Designing a minibinder against a bacterial VOC domain protein

The target is a protein from Pseudomonadota with a VOC (vicinal oxygen chelate) domain, and the binder is a 93-residue miniprotein.

Target sequence: MADAFFKRTTFLVANAEESAKFYMHVFGMTKWYDNKVPVHPQFPPAAPPWAPCHLILLQAEDPLIGMLGLMQYIDLPYDAGIKKGRTKVQLGDPLLVWETKNIKGVYDRALEIGGATIVAPPTDWDVPSHDGKGKILLRTMSMFDPNGIYLEINEKR

Starting binder sequence: SAESERIVQEAVDFVQEVNADFEATGDEADARERLKTYFREKGLTAQQVNDVMFRLSLLKIADMADIIYDLFATGEVTFGSDGKSFEDIFFPF

The predicted pose of the binder on its target:
């Protein structure tokens, strides 16, 4: 019997407010935590200890599914570690998979707010169904968010 | 608020004074007792303590932050009332 559950993924980002606005605008997420905090030396370990951070936690409609953390170390250089213009994922990357009933809306709002690098616009494709008896009809788009995090968004046709 | 800002800044100023003495003497026990007495007397809320520690982090004063955190985490000093808990501020769940 499992005695743990996956609660959230937190990403280190260049600017917590800008990343929050992106996810709020594009995916309709909402803030449930927004504070400027010193980071405890052990959770997560930082150098130096008690580093100043801006932490924003976002939730979707179900607060137990898909919660996203955005942690900005205020003293880090703004563009440290950010890879711009990415076209490929690499080992260790998270691949955030989203489902929507309105991929055109997601795409349009991503273009409107800017900051993402679109890799594929909404594109129709099919995959064999799990049972091998048919196809799963998909419309998929992909992009890297403003910090180089890969996002893949699916709509079932 | 202006009052909360004053309370936080006065606490930061006091902690900086304690830190300067600690850097000169190395007397951690003295620093801990001074900080404990101060924070017990002042009754800061959890958010105000967070704001104090955040400003200390901008000033790179880690040793005092360690002591202050321990004083509150162990319960040797308690927060003034604003309805929030230690975890609501420092470790959101």
């Amino acid at each position: 019997m499992a005695d743990a559950f996956f609660k959230r993924t937190t990403f280190l980002v260049a600017n917590a407010e800008e990343s929050a606005k992106f996810y709020m605008h594009v995916f309709g997420m909402t803030k449930w935590y927004d504070n400027k905090v010193p980071v405890h030396p052990q959770f997560p370990p930082a150098a130096p200890p008690w580093a100043p951070c801006h932490l924003i936690l976002l939730q979707a409609e179900d607060p137990l599914i898909g919660m996203l953390g955005l942690m900005q170390y205020i003293d880090l250089p703004y563009d440290a570690g950010i890879k711009k213009g990415r076209t490929k994922v690499q080992l260790g990357d998270p691949l955030l998979v989203w489902e929507t009933k309105n991929i055109k809306g997601v795409y349009d709002r991503a273009l409107e707010i800017g900051g993402a690098t679109i890799v594929a616009p909404p594109t129709d494709w099919d995959v064999p169904s799990h049972d091998g008896k048919g196809k799963i009809l998909l419309r998929t788009m992909s992009m890297f968010d403003p910090n180089g995090i890969y996002l893949e968004i699916n709509e079932k046709r | 608020s202006a009052e909360s800002e004053r309370i936080v800044q006065e606490a930061v100023d006091f902690v900086q004074e304690v830190n300067a003495d600690f850097e000169a003497t190395g007397d951690e026990a003295d620093a801990r007792e001074r900080l404990k007495t101060y924070f017990r007397e002042k009754g800061l809320t959890a958010q105000q303590v967070n704001d104090v520690m955040f400003r200390l982090s901008l000033l790179k004063i880690a040793d005092m932050a360690d002591i202050i955190y321990d004083l509150f985490a162990t319960g040797e000093v308690t927060f003034g009332s604003d309805g929030k808990s230690f975890e609501d501020i420092f470790f959101p769940f």

The site spreads across several target strands, which present Tyr33, Asn35, Lys36, Val37, Pro38, Trp50 and Pro52, and neighbouring loops bearing Arg8, Ile74 and Asp75. The starting binder meets it with its third and fourth helices, the loop between them and its C-terminal tail. All structures and outcomes here come from computation, so they are plausible predictions that no experiment has checked. Each variant is compared with the parent sequence, meaning the best design so far.

The first variant, Ser57→Pro/Asp66→Arg/Asp88→Ser/Phe91→Ile, is predicted to bind much more weakly. In the parent, the binder's Ser57 rests on target Pro52, Asp66 hydrogen-bonds to target Trp50, Phe91 touches target His40, and Asp88 grazes target Tyr33. The variant cannot be placed reliably, so its contacts are unknown. A proline in the third helix and a charge reversal beside Trp50 are both plausible causes.

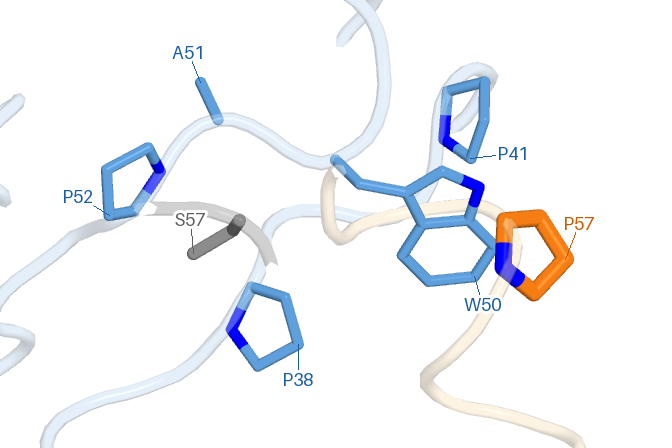
Ser57→Pro overlaid on the parent's pose near target Trp50 and Pro52, with the old side chain gray, the new one orange and target residues blue. Only one of the repeated predictions is pictured each time, with dashes for its possible hydrogen bonds; the discussion ignores those that don't recur across predictions.

Phe54→Met, in the third helix, weakens predicted binding. The phenylalanine lies against target Lys36, Val37, Pro52 and Ile74. Methionine trades Ile74 for Pro38, and the binder's Ser57 slips off target Pro52. A broad, rigid ring probably fills this largely nonpolar patch better than a flexible chain does.

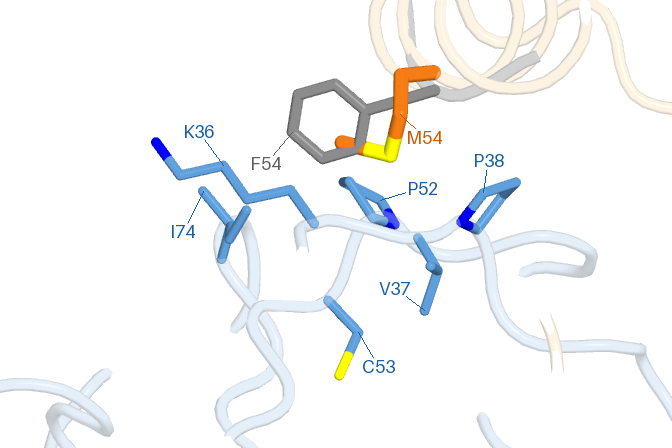
Phe54→Met among target Lys36, Val37, Pro38, Pro52 and Ile74.

With Met53→Phe/Lys60→His/Ala62→Trp/Tyr69→Trp, binding is expected to be weaker. Binder position 53 shifts from target Trp50 to Pro38, while Trp69 keeps the tyrosine's contacts. Trp62 gains packing on target Pro48, Pro49 and Trp50, plus a hydrogen bond to the Pro49 backbone. However, the shorter, mostly neutral His60 gives up the lysine's salt bridge to target Asp75, a loss that may outweigh the added surface.

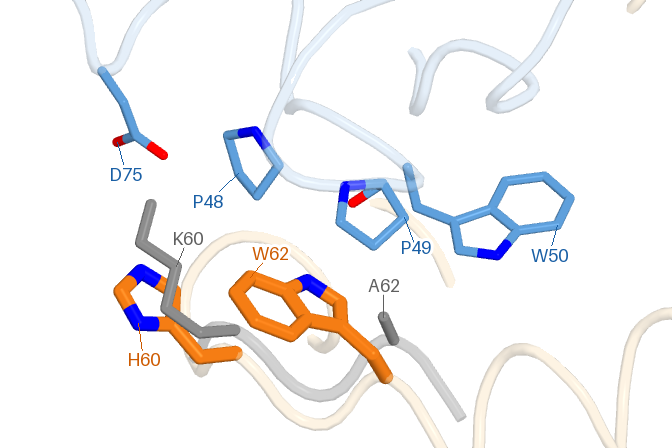
Ala62→Trp and Lys60→His beside target Pro48, Pro49, Trp50 and Asp75.

Ser57→Ala/Ala62→Pro/Phe91→Leu/Phe93→Val is predicted to bind more tightly and becomes the parent sequence. In the binder's helices, Ala57 still rests on target Pro52, and Pro62 only brushes Pro49 and Trp50. The tail changes more. Leu91 leaves target His40 for Tyr33, while the binder's Pro92 comes off Tyr33 and Leu57. Val93 moves its backbone hydrogen bond from target Arg8 to Thr10 and nestles against Pro44 and Met71. Smaller side chains may let the tail settle better, though no swap can be credited individually.

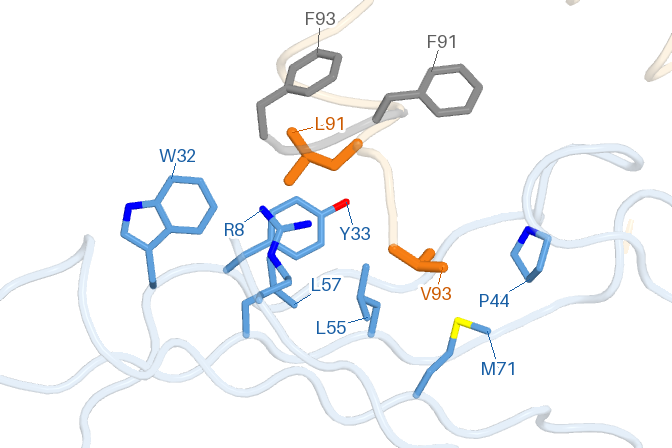
Phe93→Val and Phe91→Leu near target Tyr33, Pro44 and Met71, with the old binder overlaid on the new pose.

Val93→Thr leaves predicted binding about the same, so the parent keeps valine. Threonine has a similar branched shape, retains the contacts with target Thr10, Pro44 and Met71, and adds a backbone hydrogen bond to Arg8. This terminal position apparently tolerates a hydroxyl when the shape is preserved.

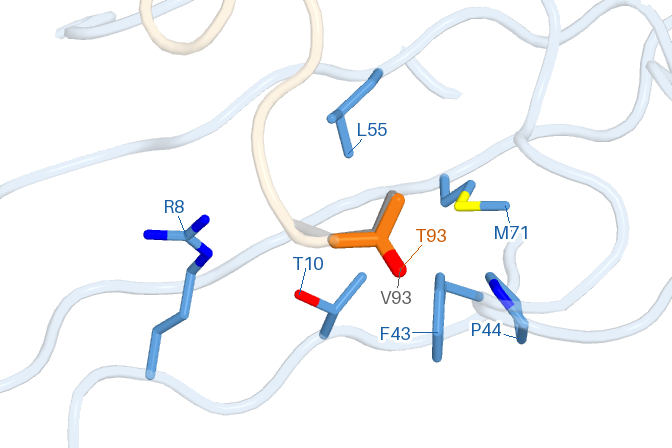
Val93→Thr beside target Arg8, Thr10, Pro44 and Met71.

For Tyr69→Trp, in the fourth helix, the prediction is tighter binding, and the swap is carried forward. Both rings lie against target His40 and Trp50, so the contacts alone do not explain the gain, although the larger indole may cover them more fully. The same swap appeared in an earlier, weaker variant, which shows how a group can hide a useful change.

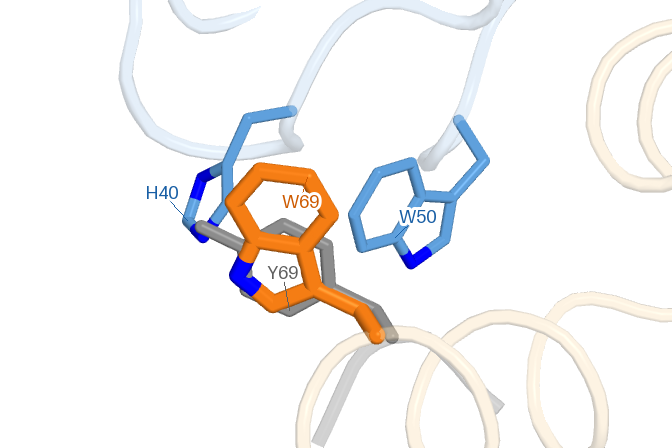
Tyr69→Trp against target His40 and Trp50.

Gln47→Glu/Ala65→Ser/Asp66→Glu/Ile89→Leu is predicted to bind far more weakly. The binder's Glu47 loses the glutamine's hydrogen bond to target Asn35, and the longer Glu66 loses the aspartate's bond to Trp50. Ser65 stays on Trp50 and Leu89 keeps the backbone bond to target Tyr33, while Pro62 loses contact with target Pro49. The missing hydrogen bonds are the likeliest cost, since even conservative swaps can alter reach or remove a donor.

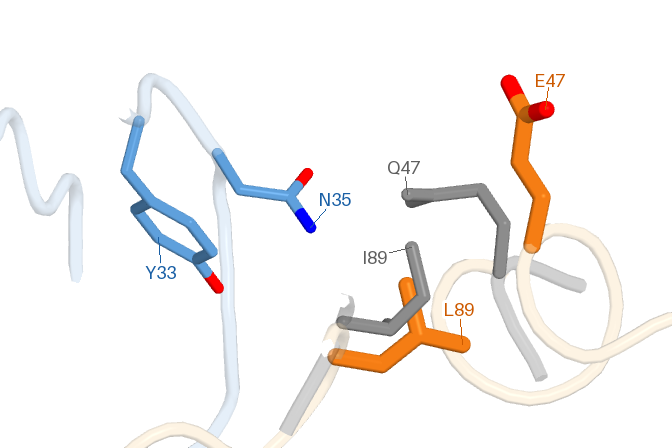
Ile89→Leu and Gln47→Glu near target Tyr33 and Asn35.

Ile61→His/Ala65→Val/Trp69→Ile/Leu91→Ile tightens predicted binding, making this the new parent sequence. Binder position 61 has no lasting target contact either way. Val65 extends from target Trp50 to Pro38, whereas Ile69 keeps Trp50 but releases His40. Ile91 stays on target Tyr33, and its neighbour Phe90 gains Val37 and Pro38, although the binder's Met53 leaves Trp50. Closer nonpolar packing around Pro38 may account for the gain.

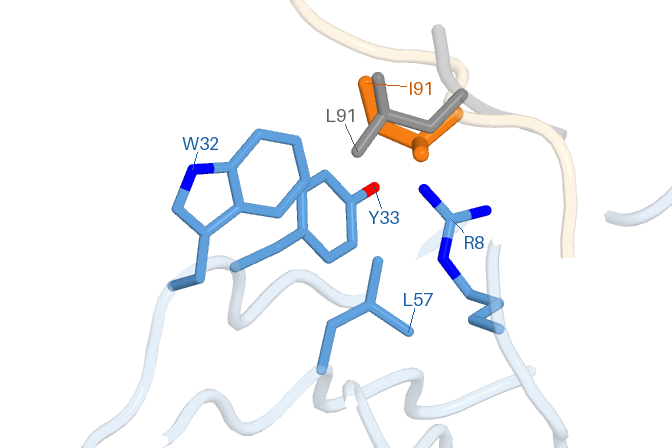
Leu91→Ile near target Arg8, Trp32, Tyr33 and Leu57.

Leu58→Pro makes predicted binding much weaker. The proline keeps the leucine's contact with target Pro52 and adds Ala51, and the binder's Asn50 gains target Val37. Yet binder Lys60 loses its salt bridge to Asp75, and Val65 loses Pro38. Proline has no backbone NH to donate, so it probably distorts the end of the third helix and displaces the residues that follow.

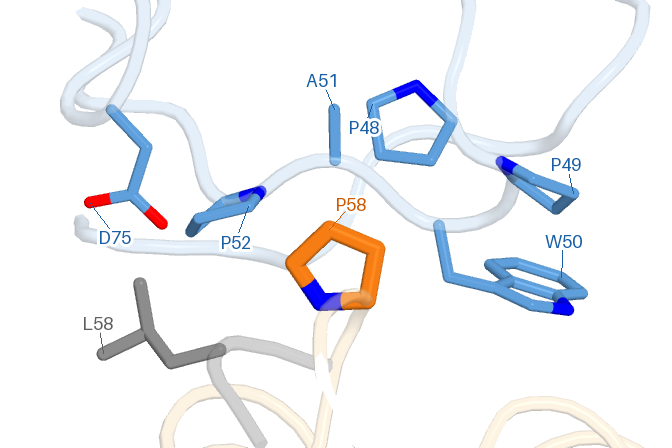
Leu58→Pro near target Ala51, Pro52 and Asp75, with the old binder overlaid on the new pose.

The variant Gln47→Asp/Phe54→Met/Leu58→Lys/Asp66→Gly is also expected to bind far more weakly. The binder's Asp47 and Gly66 lose the hydrogen bonds to target Asn35 and Trp50, and Met54 again exchanges Ile74 for Pro38. Lys58 only skims target Pro52, where leucine sat firmly, and the Lys60 salt bridge to Asp75 disappears. With so many losses, the blame cannot be divided.

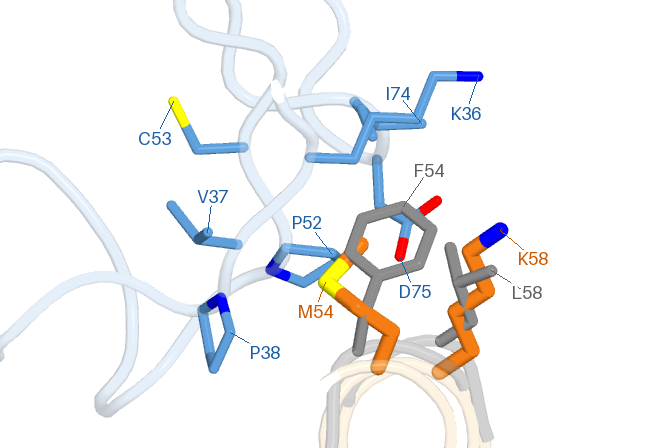
Phe54→Met and Leu58→Lys near target Val37, Pro52, Ile74 and Asp75.

After Asn50→Thr/Phe54→Pro/Leu58→Phe/Phe90→Asn, predicted binding is much weaker, and no dependable pose emerges. In the parent, the binder's Asn50 hydrogen-bonds to the backbone of target Lys36, while Phe54, Leu58 and Phe90 together cover Val37, Pro38 and Pro52. Removing the rings at 54 and 90 and putting proline within a helix plausibly dismantles this nonpolar centre.

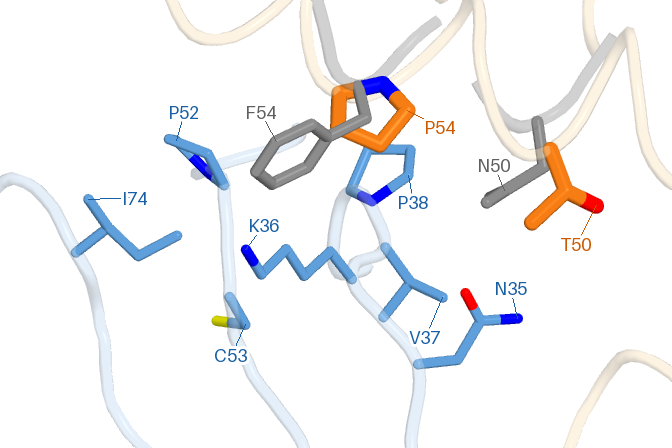
Phe54→Pro and Asn50→Thr overlaid on the parent's pose near target Lys36, Val37, Pro52 and Ile74.

Ile91→Leu is predicted to bind more weakly. Leucine keeps target Tyr33 and even adds Trp32, but the binder's Phe90 loses Val37. This isolates one of the swaps that produced the current parent. Isoleucine branches next to the backbone and favours extended conformations, so it may hold the tail in a shape that seats Phe90.

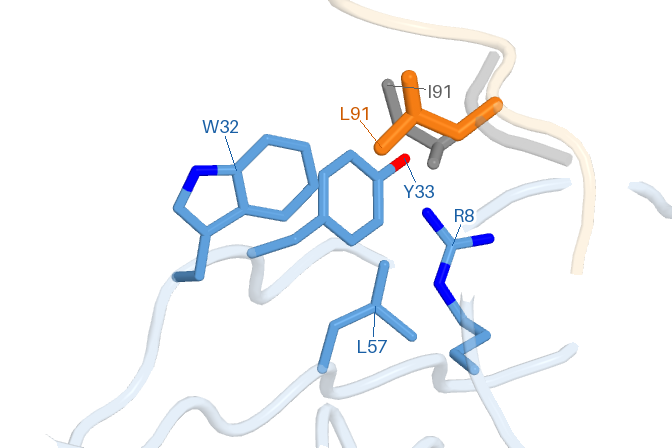
Ile91→Leu beside target Trp32 and Tyr33.

His61→Glu/Pro62→Asn/Val65→Leu/Ile91→Phe brings a large drop in predicted binding. The binder's Glu61 remains out of contact, Asn62 merely grazes target Pro49, and Leu65 keeps Trp50 but loses Pro38. Phe91 finds no stable partner, and Pro92 takes its place on target Tyr33, also touching Leu57. Phe90 loses target Val37, while Val93 gives up Thr10 and Leu55 for a backbone bond to Lys7. The bulky ring may be pushing the tail out of position.

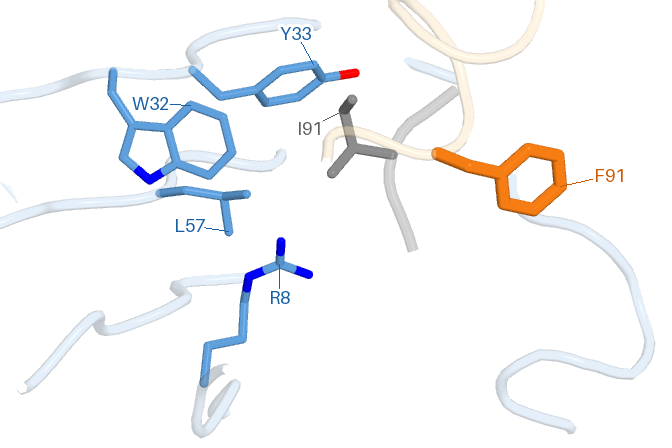
Ile91→Phe near target Arg8, Trp32, Tyr33 and Leu57.

Ala57→Met/Ile89→Met/Phe90→Glu/Ile91→Tyr is modelled as binding far more weakly. The binder's Met57 adds target Trp50 to its Pro52 contact, but Val65 loses Pro38 and the tail slides along by about a residue. Glu90 takes over the backbone bond to target Tyr33 from position 89, Tyr91 moves to Val37, and Pro92 lands on Trp32, Tyr33 and Leu55. The tail's backbone bonds to target Arg8 and Thr10 break, and the new packing apparently cannot compensate.

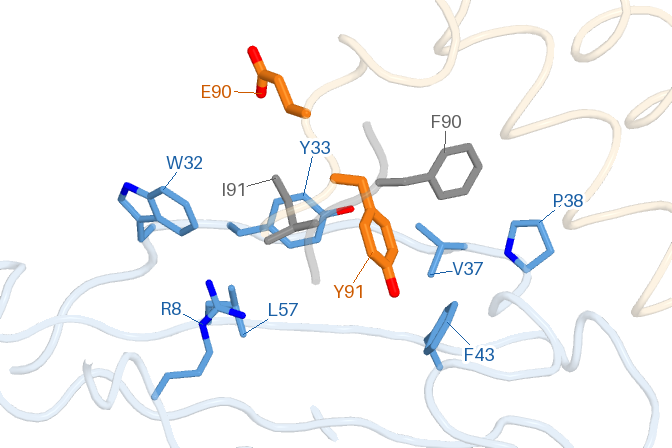
Ile91→Tyr and Phe90→Glu near target Trp32, Tyr33, Val37 and Pro38.

Weaker binding is predicted for Asp66→Glu/Ile69→Val/Ile89→Lys/Val93→Ser. The binder's Val69 still touches target Trp50, but Glu66 again fails to hydrogen-bond to it. Lys89 loses the backbone bond to target Tyr33, and Phe90 lifts off Val37 and Pro38. Ser93 loses valine's hold on target Thr10, Leu55 and Met71. Since threonine was tolerated there, serine's smaller size may matter more than its polarity.

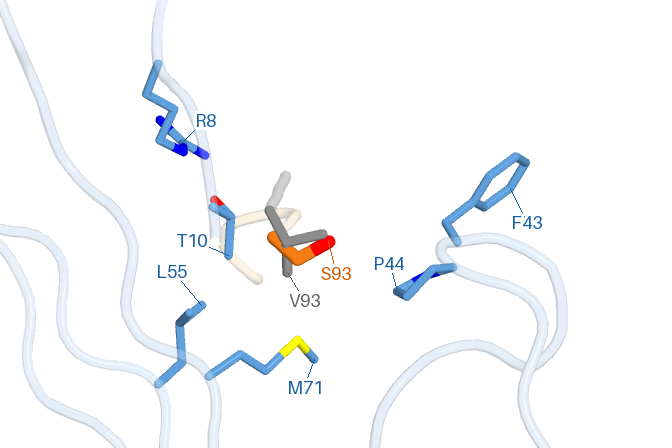
Val93→Ser near target Thr10, Leu55 and Met71.

Phe79→Leu/Ile89→Leu/Ile91→Phe/Val93→His is predicted to bind much more weakly. Binder position 79 makes no lasting target contact, and Leu89 preserves the backbone bond to target Tyr33. Phe91 again loses contact as Pro92 moves onto target Trp32, Tyr33 and Leu57. His93 leaves Thr10, Leu55 and Met71 and only brushes Lys7, Arg8 and Trp32. Both rings may be too bulky for the parent's tail arrangement.

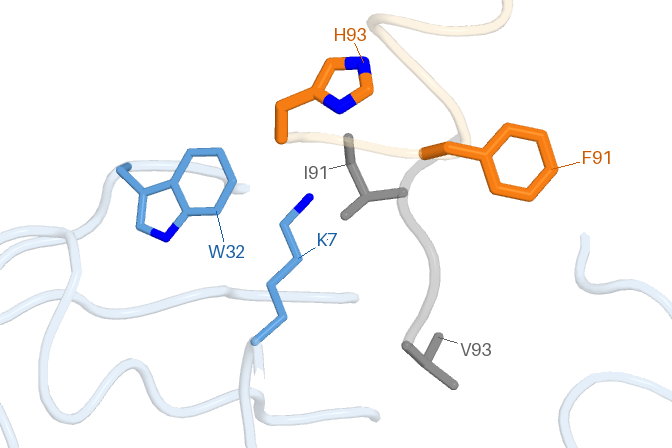
Val93→His and Ile91→Phe near target Lys7 and Trp32, with the old binder overlaid on the new pose.

The best design overall carries Ser57→Ala/Ile61→His/Ala62→Pro/Ala65→Val/Tyr69→Ile/Phe91→Ile/Phe93→Val. It has a confidently modelled interface and is predicted to bind much more tightly than the start.

Final binder sequence: SAESERIVQEAVDFVQEVNADFEATGDEADARERLKTYFREKGLTAQQVNDVMFRLALLKHPDMVDIIIDLFATGEVTFGSDGKSFEDIFIPV

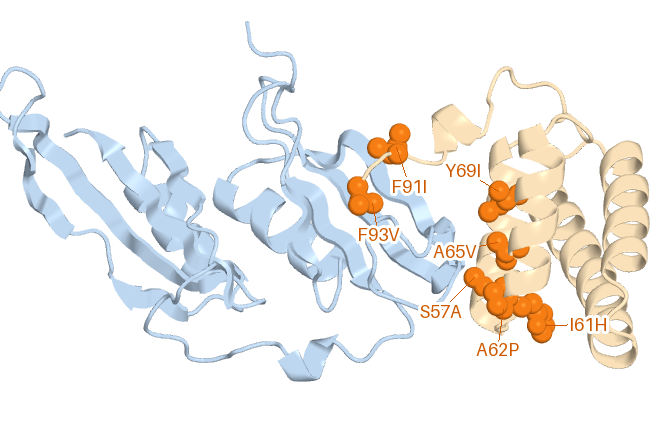
The final complex, with the target pale blue, the binder pale orange and side chains that differ from the start as orange spheres.

The predictions favour a binder that covers the target's Val37, Pro38, Trp50 and Pro52 with nonpolar side chains: Phe54, Ala57 and Leu58 from the third helix, Val65 and Ile69 from the fourth, and Phe90 from the tail. Around these, they favour keeping binder Gln47, Asn50, Lys60 and Asp66 paired with target Asn35, the Lys36 backbone, Asp75 and Trp50 respectively, although those positions were only changed in groups. The tail fares best with backbone hydrogen bonds to target Tyr33, Arg8 and Thr10, isoleucine at 91, and a small branched residue, valine or threonine, at 93. The changes to avoid are proline in the third helix, methionine at 54 and leucine in place of Ile91, and probably also rings at 91 or 93 and charged residues at 89 or 90.